# Minibinder variants against a bacterial methylated-DNA--protein-cysteine methyltransferase

The target is a bacterial methylated-DNA--protein-cysteine methyltransferase.

Target sequence: MSKHRKTKKDNTKHRVMQAISEIPFGKTISYSQLAKNIGEKGKTRYIASFLKLNAYPIAIPCHRVIKKDGDYGNYALGKELKKYLIEWEKKLIKP

Starting binder sequence: MAKKSKKSGKSAKKKEELKKLKLIRKILEKSEKIAEKAYEAALADEDDPEDYPEFYEKFHKKIQKRFKHLKSALSIAIKEIEKD

Predicted structure:
């Protein structure tokens, strides 16, 4: 019982992290697009909550997930650092 | 010392950028250590090949490549600012 439920929860967390890791350096996607990409359309807030569990910030690039309206949304290390990371990556792919 | 007041705007901007890049480097290095420990823990708990090798190995390799690339990029960016 508990093994089966633990595996299910771990699967969702890993799928979220894997999908985030697929976002190309210097690009961003919306929270709703992230949820859609992992088959959880309509569960944007649920999926977004997993970003707070990212133990490997920057390397797993949850900073690349932003709101559709241009608002950067929350970030574990602060919105200002999130914006800086996005712009820094963008600068590096356009020499 | 009056010269410093005129330069403070531009020098302060470079100092602020350097501070942010060094913070990013520090966070990245901590993330690398945490990721390695998590991978080692997964190896210790999951000796069963069906649960473990494909996901963790592929993910670990991808993350290690990212750490290497980002550390290099950060080092170059920091050196460039400190050179000026």
């Amino acid at each position: 019982m508990s093994k089966h439920r633990k595996t299910k929860k771990d699967n969702t967390k890993h799928r979220v992290m894997q999908a985030i890791s697929e976002i190309p350096f210097g690009k961003t996607i919306s929270y709703s697009q992230l949820a859609k990409n992992i088959g959880e359309k309509g569960k944007t807030r649920y999926i977004a909550s997993f970003l707070k569990l990212n133990a490997y910030p920057i390397a797993i690039p949850c900073h690349r997930v932003i709101k559709k309206d241009g608002d950067y949304g929350n970030y574990a290390l602060g919105k200002e650092l999130k914006k800086y990371l996005i712009e820094w990556e963008k600068k590096l792919i356009k020499p | 010392m009056a010269k410093k007041s005129k330069k403070s705007g531009k020098s302060a901007k470079k100092k602020e950028e350097l501070k942010k890049l060094k913070l990013i480097r520090k966070i990245l290095e901590k993330s690398e250590k945490i990721a390695e420990k998590a991978y080692e823990a997964a190896l210790a708990d999951e000796d069963d090949p069906e649960d473990y090798p494909e996901f963790y190995e592929k993910f670990h390799k991808k993350i290690q490549k990212r750490f290497k690339h980002l550390k290099s990029a950060l080092s170059i960016a920091i050196k460039e600012i400190e050179k000026d």

All structures and binding outcomes described here come from computation, and none has been measured.

## The binder's helices and connecting loop

What does R66Y do in the binder's second helix?

The substitution is predicted to be damaging, so the parent sequence stays. Binder Arg66 lies against target Ser21 and hydrogen-bonds to the backbones of Ser21 and Ala59, despite the nearby positive charge of target Arg64. The tyrosine variant cannot be placed reliably. A rigid ring probably cannot reproduce the bonds made by arginine's long, flexible side chain.

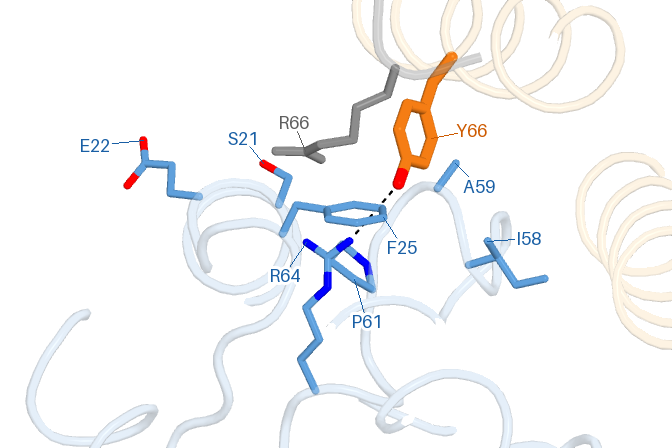
R66Y near target Ser21, Ala59 and Arg64, with the old side chain in gray, the new one in orange and target residues in blue. Here and below, any dashes link polar atoms that lie close in one sampled model; the discussion ignores those that don't recur across predictions.

How does F67Y, one position along, fare?

It is predicted to be advantageous, and this variant becomes the parent sequence. Either ring rests against target Ala59. Elsewhere, binder Ile63 gains contact with target Ile60, while binder Ser31 and Ile34 draw away from target Tyr56, and Ser31 loses its hydrogen bond to the Pro57 backbone. The added hydroxyl shows no bond of its own here, so the contacts do not clearly explain the gain.

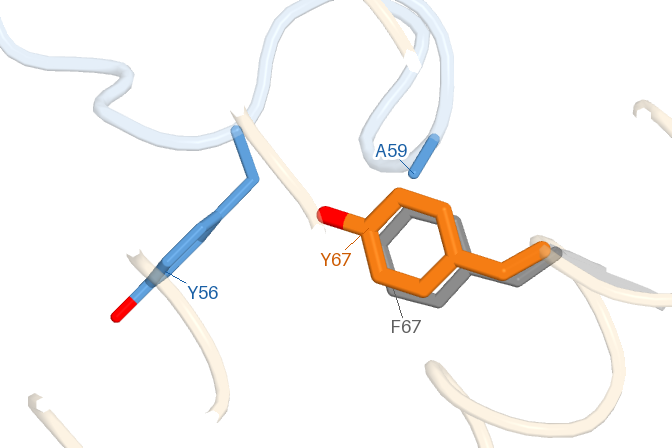
F67Y beside target Tyr56 and Ala59.

What happens with E17N in the first helix?

This variant is predicted to be damaging and is set aside. Binder Glu17 leans on target Tyr84 and hydrogen-bonds to it, whereas the asparagine version yields no dependable complex. Asparagine is shorter, uncharged and less suited to a helix, and any of these differences could matter.

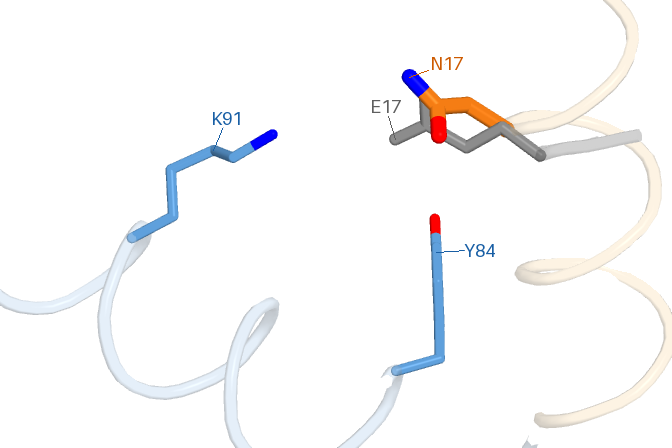
E17N with target Tyr84 and Lys91.

What about D48E, in the loop between the helices?

The prediction is that it is tolerated, and the parent sequence is unchanged. Neither aspartate nor glutamate keeps a lasting contact with the target, so lengthening the acid probably has little to affect. Binder Arg66 loses some packing against target Ser21 at no evident cost.

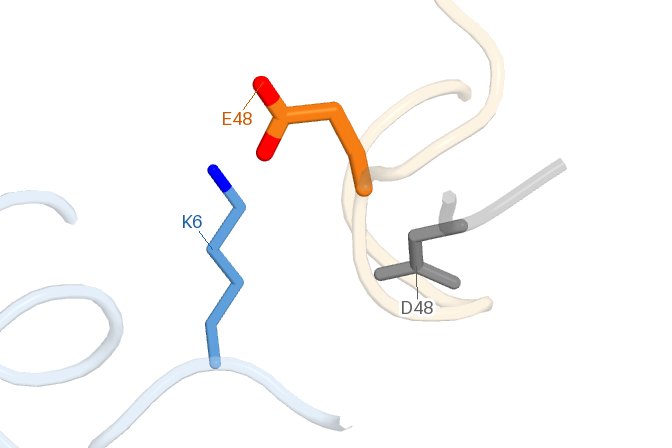
D48E and target Lys6, with the old binder laid onto the new pose.

## Target Trp88 and the middle of the interface

How do I34K and L74F, one in each helix, perform together?

The pair is predicted to be advantageous, and both are carried forward. Binder Ile34 only grazes target Tyr56, and Lys34 has no steady partner. Phe74 takes over from leucine against target Trp88, setting one aromatic side chain beside another. Binder Ser31, Ile63 and Arg66 gain packing with target Pro57, Tyr56 and Ala59 respectively, while binder Ile27 leaves target Ile58 and binder Ala73 eases away from Trp88. Neither substitution can be credited alone.

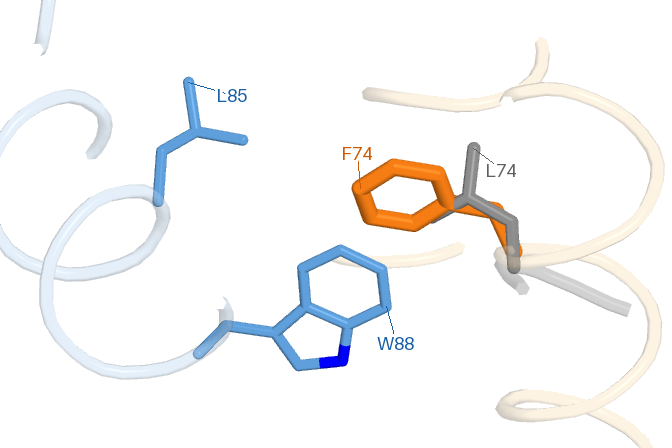
L74F next to target Leu85 and Trp88.

What is the effect of I24E, midway along the first helix?

It is predicted to be severely damaging and is dropped. Binder Ile24 nestles against target Leu81, Tyr84 and Leu85, a largely nonpolar patch. With glutamate, no credible binding arrangement emerges. The likely cause is that a carboxylate would have to shed its water here without a compensating charge, while the isoleucine's hydrophobic packing is lost.

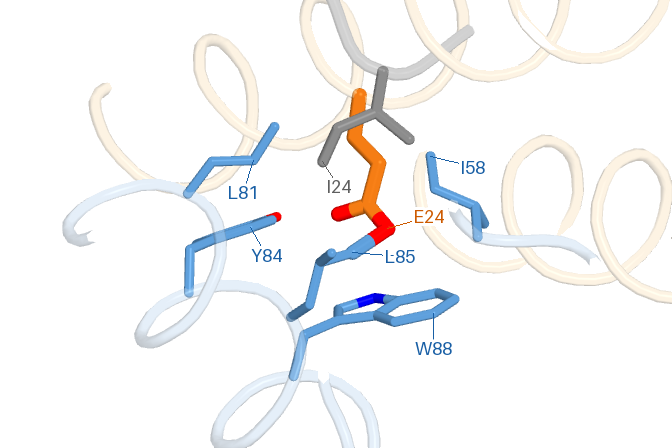
I24E among target Ile58, Leu81, Tyr84, Leu85 and Trp88.

What comes of reversing a charge with R66E?

This too is predicted to be severely damaging, and arginine stays. Binder Glu66 forms a salt bridge with target Arg64, but gives up the packing and backbone hydrogen bonds at target Ser21 and Ala59. The binder shifts: its Leu70 leaves Ala59, and its Lys62 and His69 meet target Ser21 and Phe25. As with tyrosine, losing arginine's backbone bonds seems to be the problem, and pairing opposite charges does not make up for it.

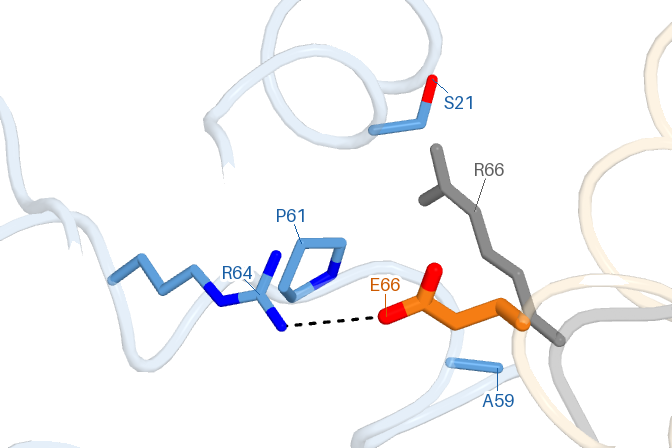
R66E with target Ser21, Ala59, Pro61 and Arg64.

What follows when I27W and S31Q enter the first helix together?

A strongly damaging effect is predicted, and neither is kept. In the parent sequence, binder Ile27 touches target Leu77 and binder Ser31 touches target Pro57. The variant has no trustworthy placement on the target. Both replacements are larger, so crowding is possible, but the responsibility cannot be divided between them.

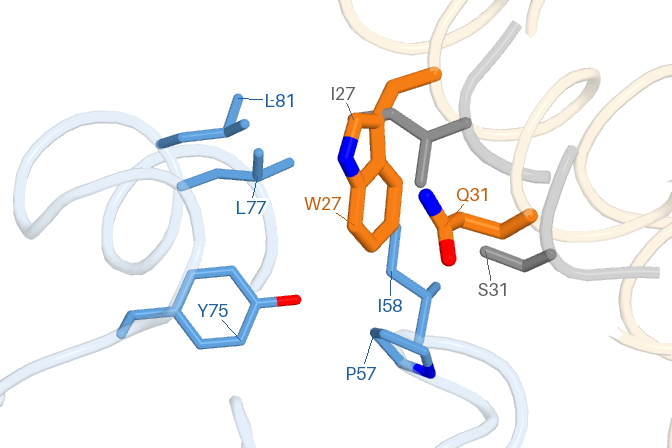
I27W and S31Q near target Pro57, Ile58, Leu77 and Leu81.

How does A73L fare, late in the second helix?

It is predicted to be advantageous and joins the parent sequence. Binder Ala73 only skims target Trp88, whereas leucine reaches both Trp88 and Phe25. The longer nonpolar side chain plausibly fills space beside these rings and shields them from water. Binder Tyr67 also gains a hydrogen bond to the backbone of target Pro57, which may contribute.

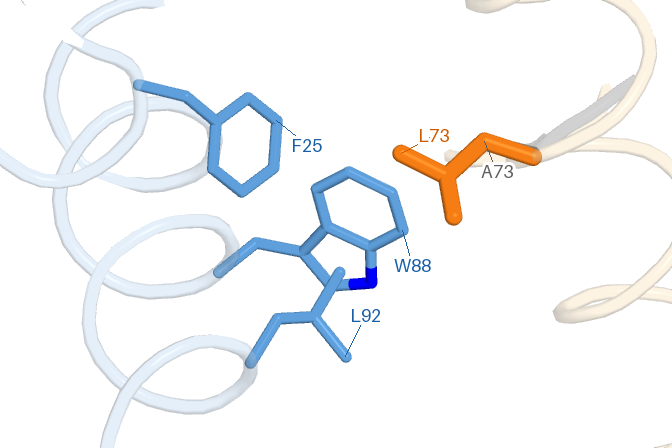
A73L with target Phe25, Trp88 and Leu92.

What does the neutral amide introduced by R66N do?

The variant is predicted to be damaging and is not retained. Binder Asn66 keeps the packing and backbone hydrogen bond at target Ala59, but loses both at Ser21. The bond from binder Tyr67 to target Pro57 also disappears, and new packing by binder Ile27 and Leu70 does not appear to compensate. Taken together, the substitutions at 66 suggest that arginine's value lies in spanning both backbone sites.

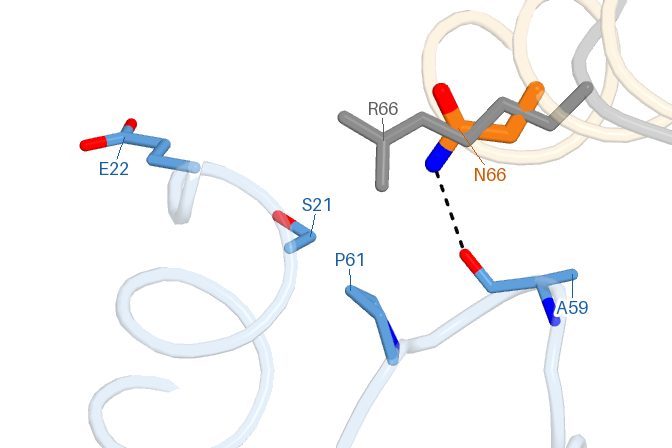
R66N beside target Ser21, Glu22, Ala59 and Pro61.

## Near target His14, Ile60 and Glu80

What does F59M change in the second helix?

It is predicted to be tolerated, with no clear gain, so phenylalanine remains. Binder Met59 preserves the contact with target Ile60 and adds one with Gln18, while binder Tyr52 meets target His14. A flexible nonpolar chain apparently covers Ile60 about as well as a ring does.

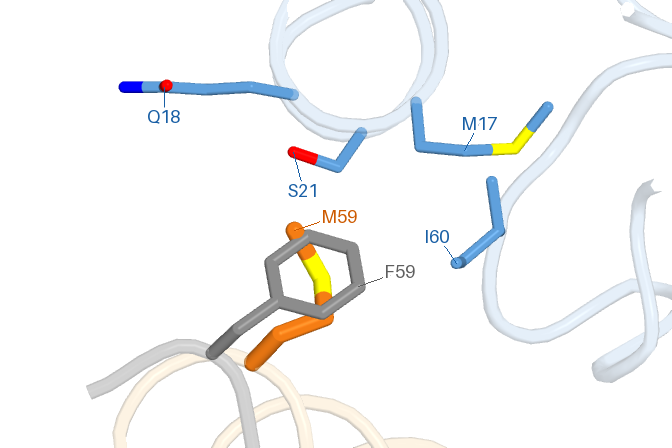
F59M with target Met17, Gln18, Ser21 and Ile60.

And F55L, a helical turn earlier?

This substitution is also predicted to be tolerated, leaving the parent sequence as it is. Binder Phe55 rests on target His14, which the smaller leucine hardly reaches. Since the contact fades at no apparent cost, it probably contributes little.

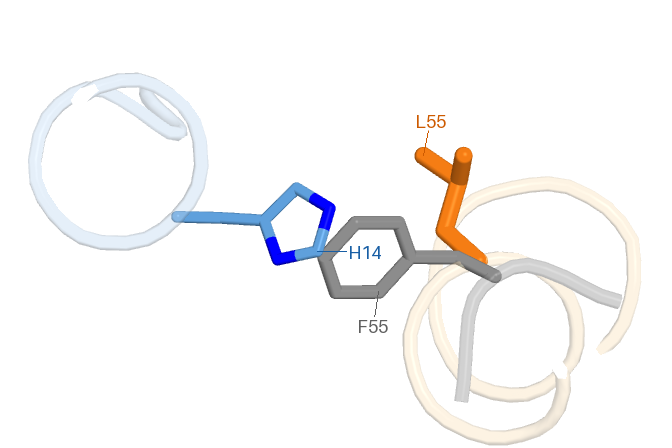
F55L beside target His14.

How does the first helix take K20V?

The variant is predicted to be tolerated and is not carried forward. Binder Lys20 lies along target Glu80 and Tyr84 and forms a salt bridge with Glu80. Valine keeps only the Tyr84 contact, and binder Glu17 loses its hydrogen bond to that tyrosine. Binder Glu16 also no longer sits close to the like-charged Glu80, which may offset these losses. The salt bridge seems dispensable.

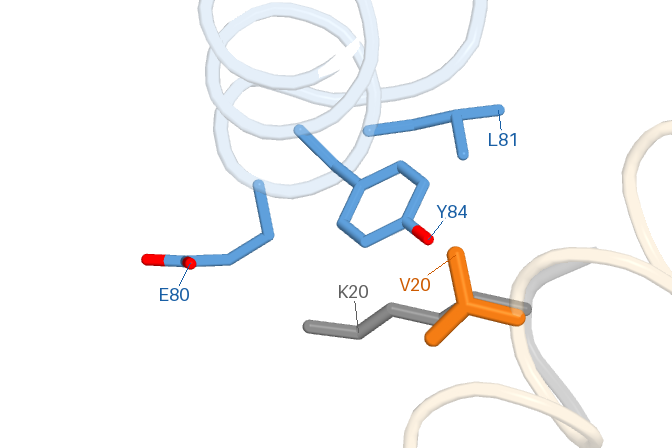
K20V with target Glu80, Leu81 and Tyr84.

## Around target Tyr84, Trp88 and Pro57

What results from combining L21Y and I27A in the first helix?

Together they are predicted to be highly damaging, and both are discarded. Binder Leu21 sits against target Tyr84 and Trp88, and binder Ile27 against target Leu77. The altered binder finds no convincing position. Tyrosine might crowd the aromatic pair, alanine might leave Leu77 uncovered, or both, since neither is tested alone.

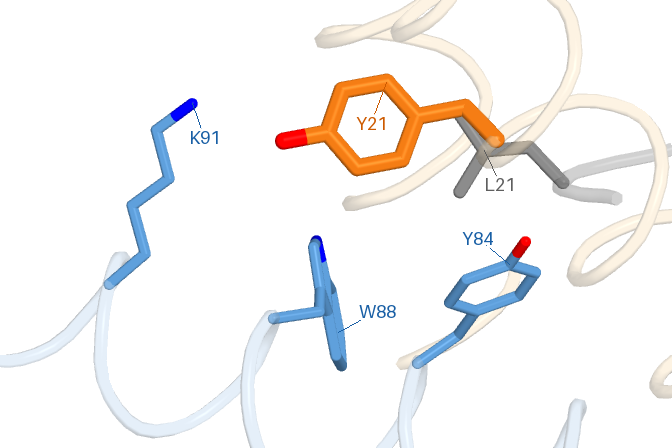
L21Y near target Tyr84, Trp88 and Lys91.

What happens when L73G removes a side chain altogether?

The prediction is that it is severely damaging, so leucine stays. Binder Gly73 has no lasting contact with target Phe25 or Trp88, the binder shifts, and its Tyr67 loses the bond to target Pro57. Glycine also tends to destabilize helices. Leucine's advantage over both alanine and glycine suggests that this site rewards nonpolar bulk.

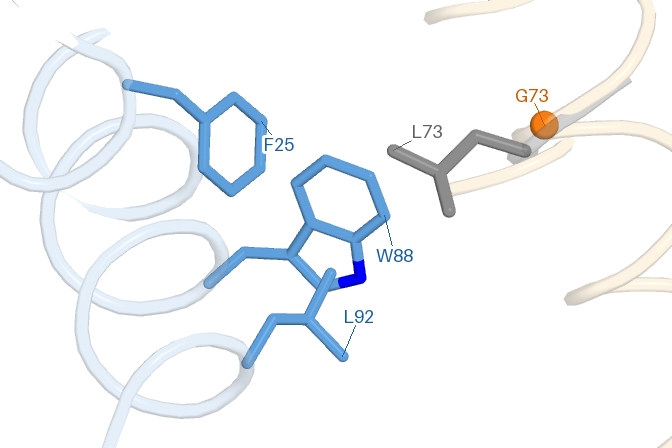
L73G with target Phe25, Trp88 and Leu92.

How does S31Y fare in the first helix?

It is predicted to be advantageous, and the variant becomes the parent sequence. Binder Tyr31 contacts target Pro57, as serine does, while binder Ala77 loses touch with target Trp88. Aromatic rings often stack well on proline, so a broader contact may explain the gain, although no new partner appears. Size alone at 31 is therefore unlikely to explain the result for I27W with S31Q.

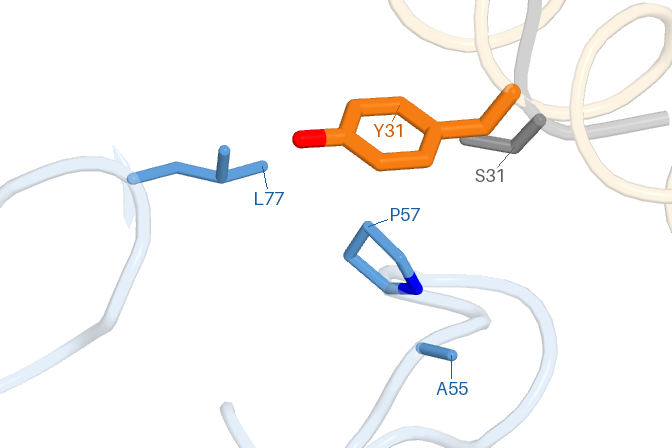
S31Y beside target Ala55, Pro57 and Leu77.

What does F74V do near the end of the second helix?

It is predicted to be tolerated, and the parent sequence keeps phenylalanine. Binder Val74 still meets target Trp88, and binder Glu17 gains a salt bridge with target Lys91. An aromatic ring thus seems unnecessary at 74, which cautions against attributing the earlier paired gain to L74F.

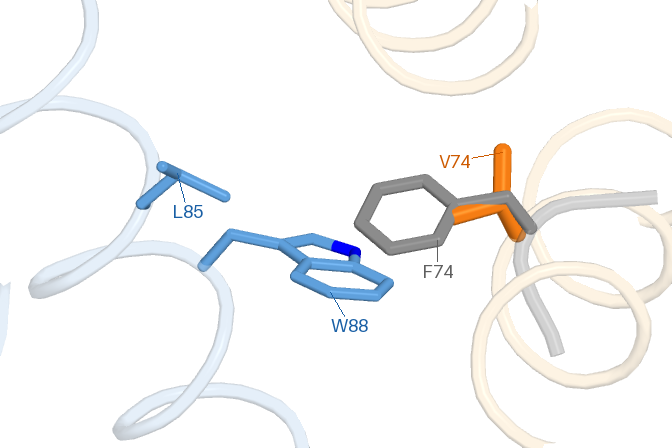
F74V with target Leu85 and Trp88.

How do A35Q and F74L perform as a pair?

They are predicted to be damaging, and neither is adopted. Binder Gln35 touches target Tyr56 as alanine does, and binder Leu74 remains against target Trp88. Binder Glu17 trades its hydrogen bond with target Tyr84 for a salt bridge with Lys91. The tolerance for valine at 74 casts some suspicion on the larger, polar Gln35, but no variant isolates it and the contacts leave the cause open.

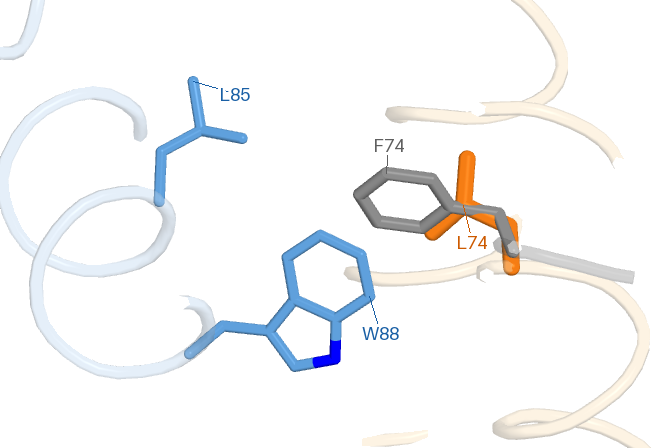
F74L beside target Leu85 and Trp88.

What is the effect of Y67L in the second helix?

This variant is predicted to be damaging, so tyrosine is retained. Binder Tyr67 lies against target Tyr56 and Ala59 and hydrogen-bonds to the Pro57 backbone. Leucine keeps only the Ala59 contact. Tyrosine's edge over both leucine and phenylalanine suggests that a ring tipped with a hydroxyl suits this loop.

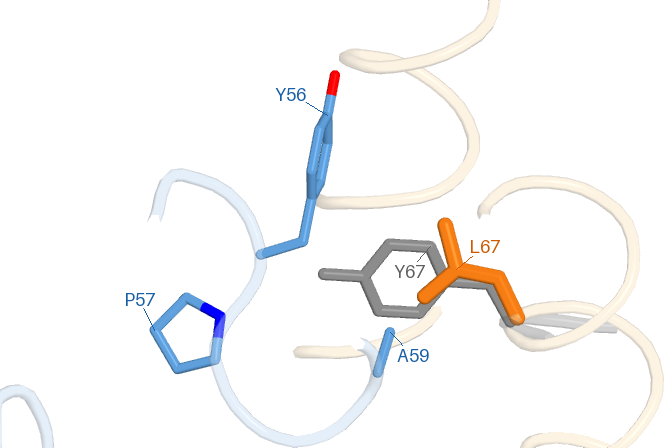
Y67L with target Tyr56, Pro57 and Ala59.

## What the target wants from a binder

The best design overall carries S31Y, I34K, F67Y, A73L and L74F. Its modelled interface is confident, and it is predicted to bind far better than the starting design.

Final binder sequence: MAKKSKKSGKSAKKKEELKKLKLIRKILEKYEKKAEKAYEAALADEDDPEDYPEFYEKFHKKIQKRYKHLKSLFSIAIKEIEKD

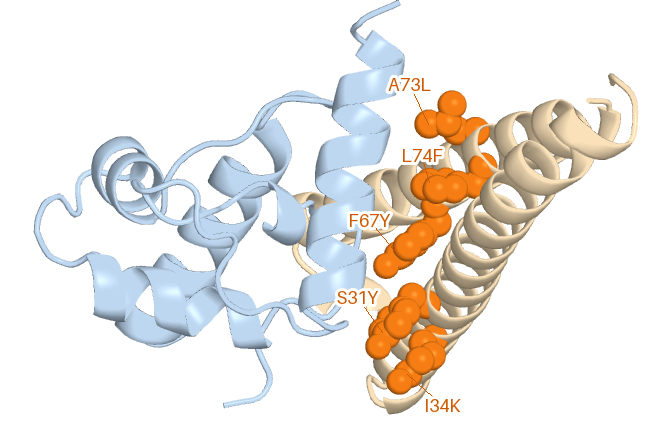
The whole final complex, with the target in pale blue, the binder in pale orange and side chains that differ from the start as orange spheres.

The predictions favor nonpolar cover for the target helix bearing Leu81, Tyr84, Leu85 and Trp88. Binder Ile24 is central, with Leu21 alongside, and leucine at 73 bridges target Phe25 and Trp88. At 74, phenylalanine and valine serve about equally. At the edge of this patch, glutamate is preferred to asparagine at binder position 17.

Along the target loop from Tyr56 to Ile60, the predictions favor tyrosines at binder positions 31 and 67, and arginine at 66 to reach the backbones of target Ser21 and Ala59. Binder Leu28, Ile63 and Leu70 add nonpolar packing there, though none is varied. Positions 20, 48, 55 and 59 accept the substitutions tried.

The predictions argue against an acid at 24, glycine at 73, leucine at 67, and tyrosine, glutamate or asparagine at 66, even when a new salt bridge results. They also disfavor the combinations I27W with S31Q, L21Y with I27A, and A35Q with F74L, whose individual effects in those pairs remain unresolved.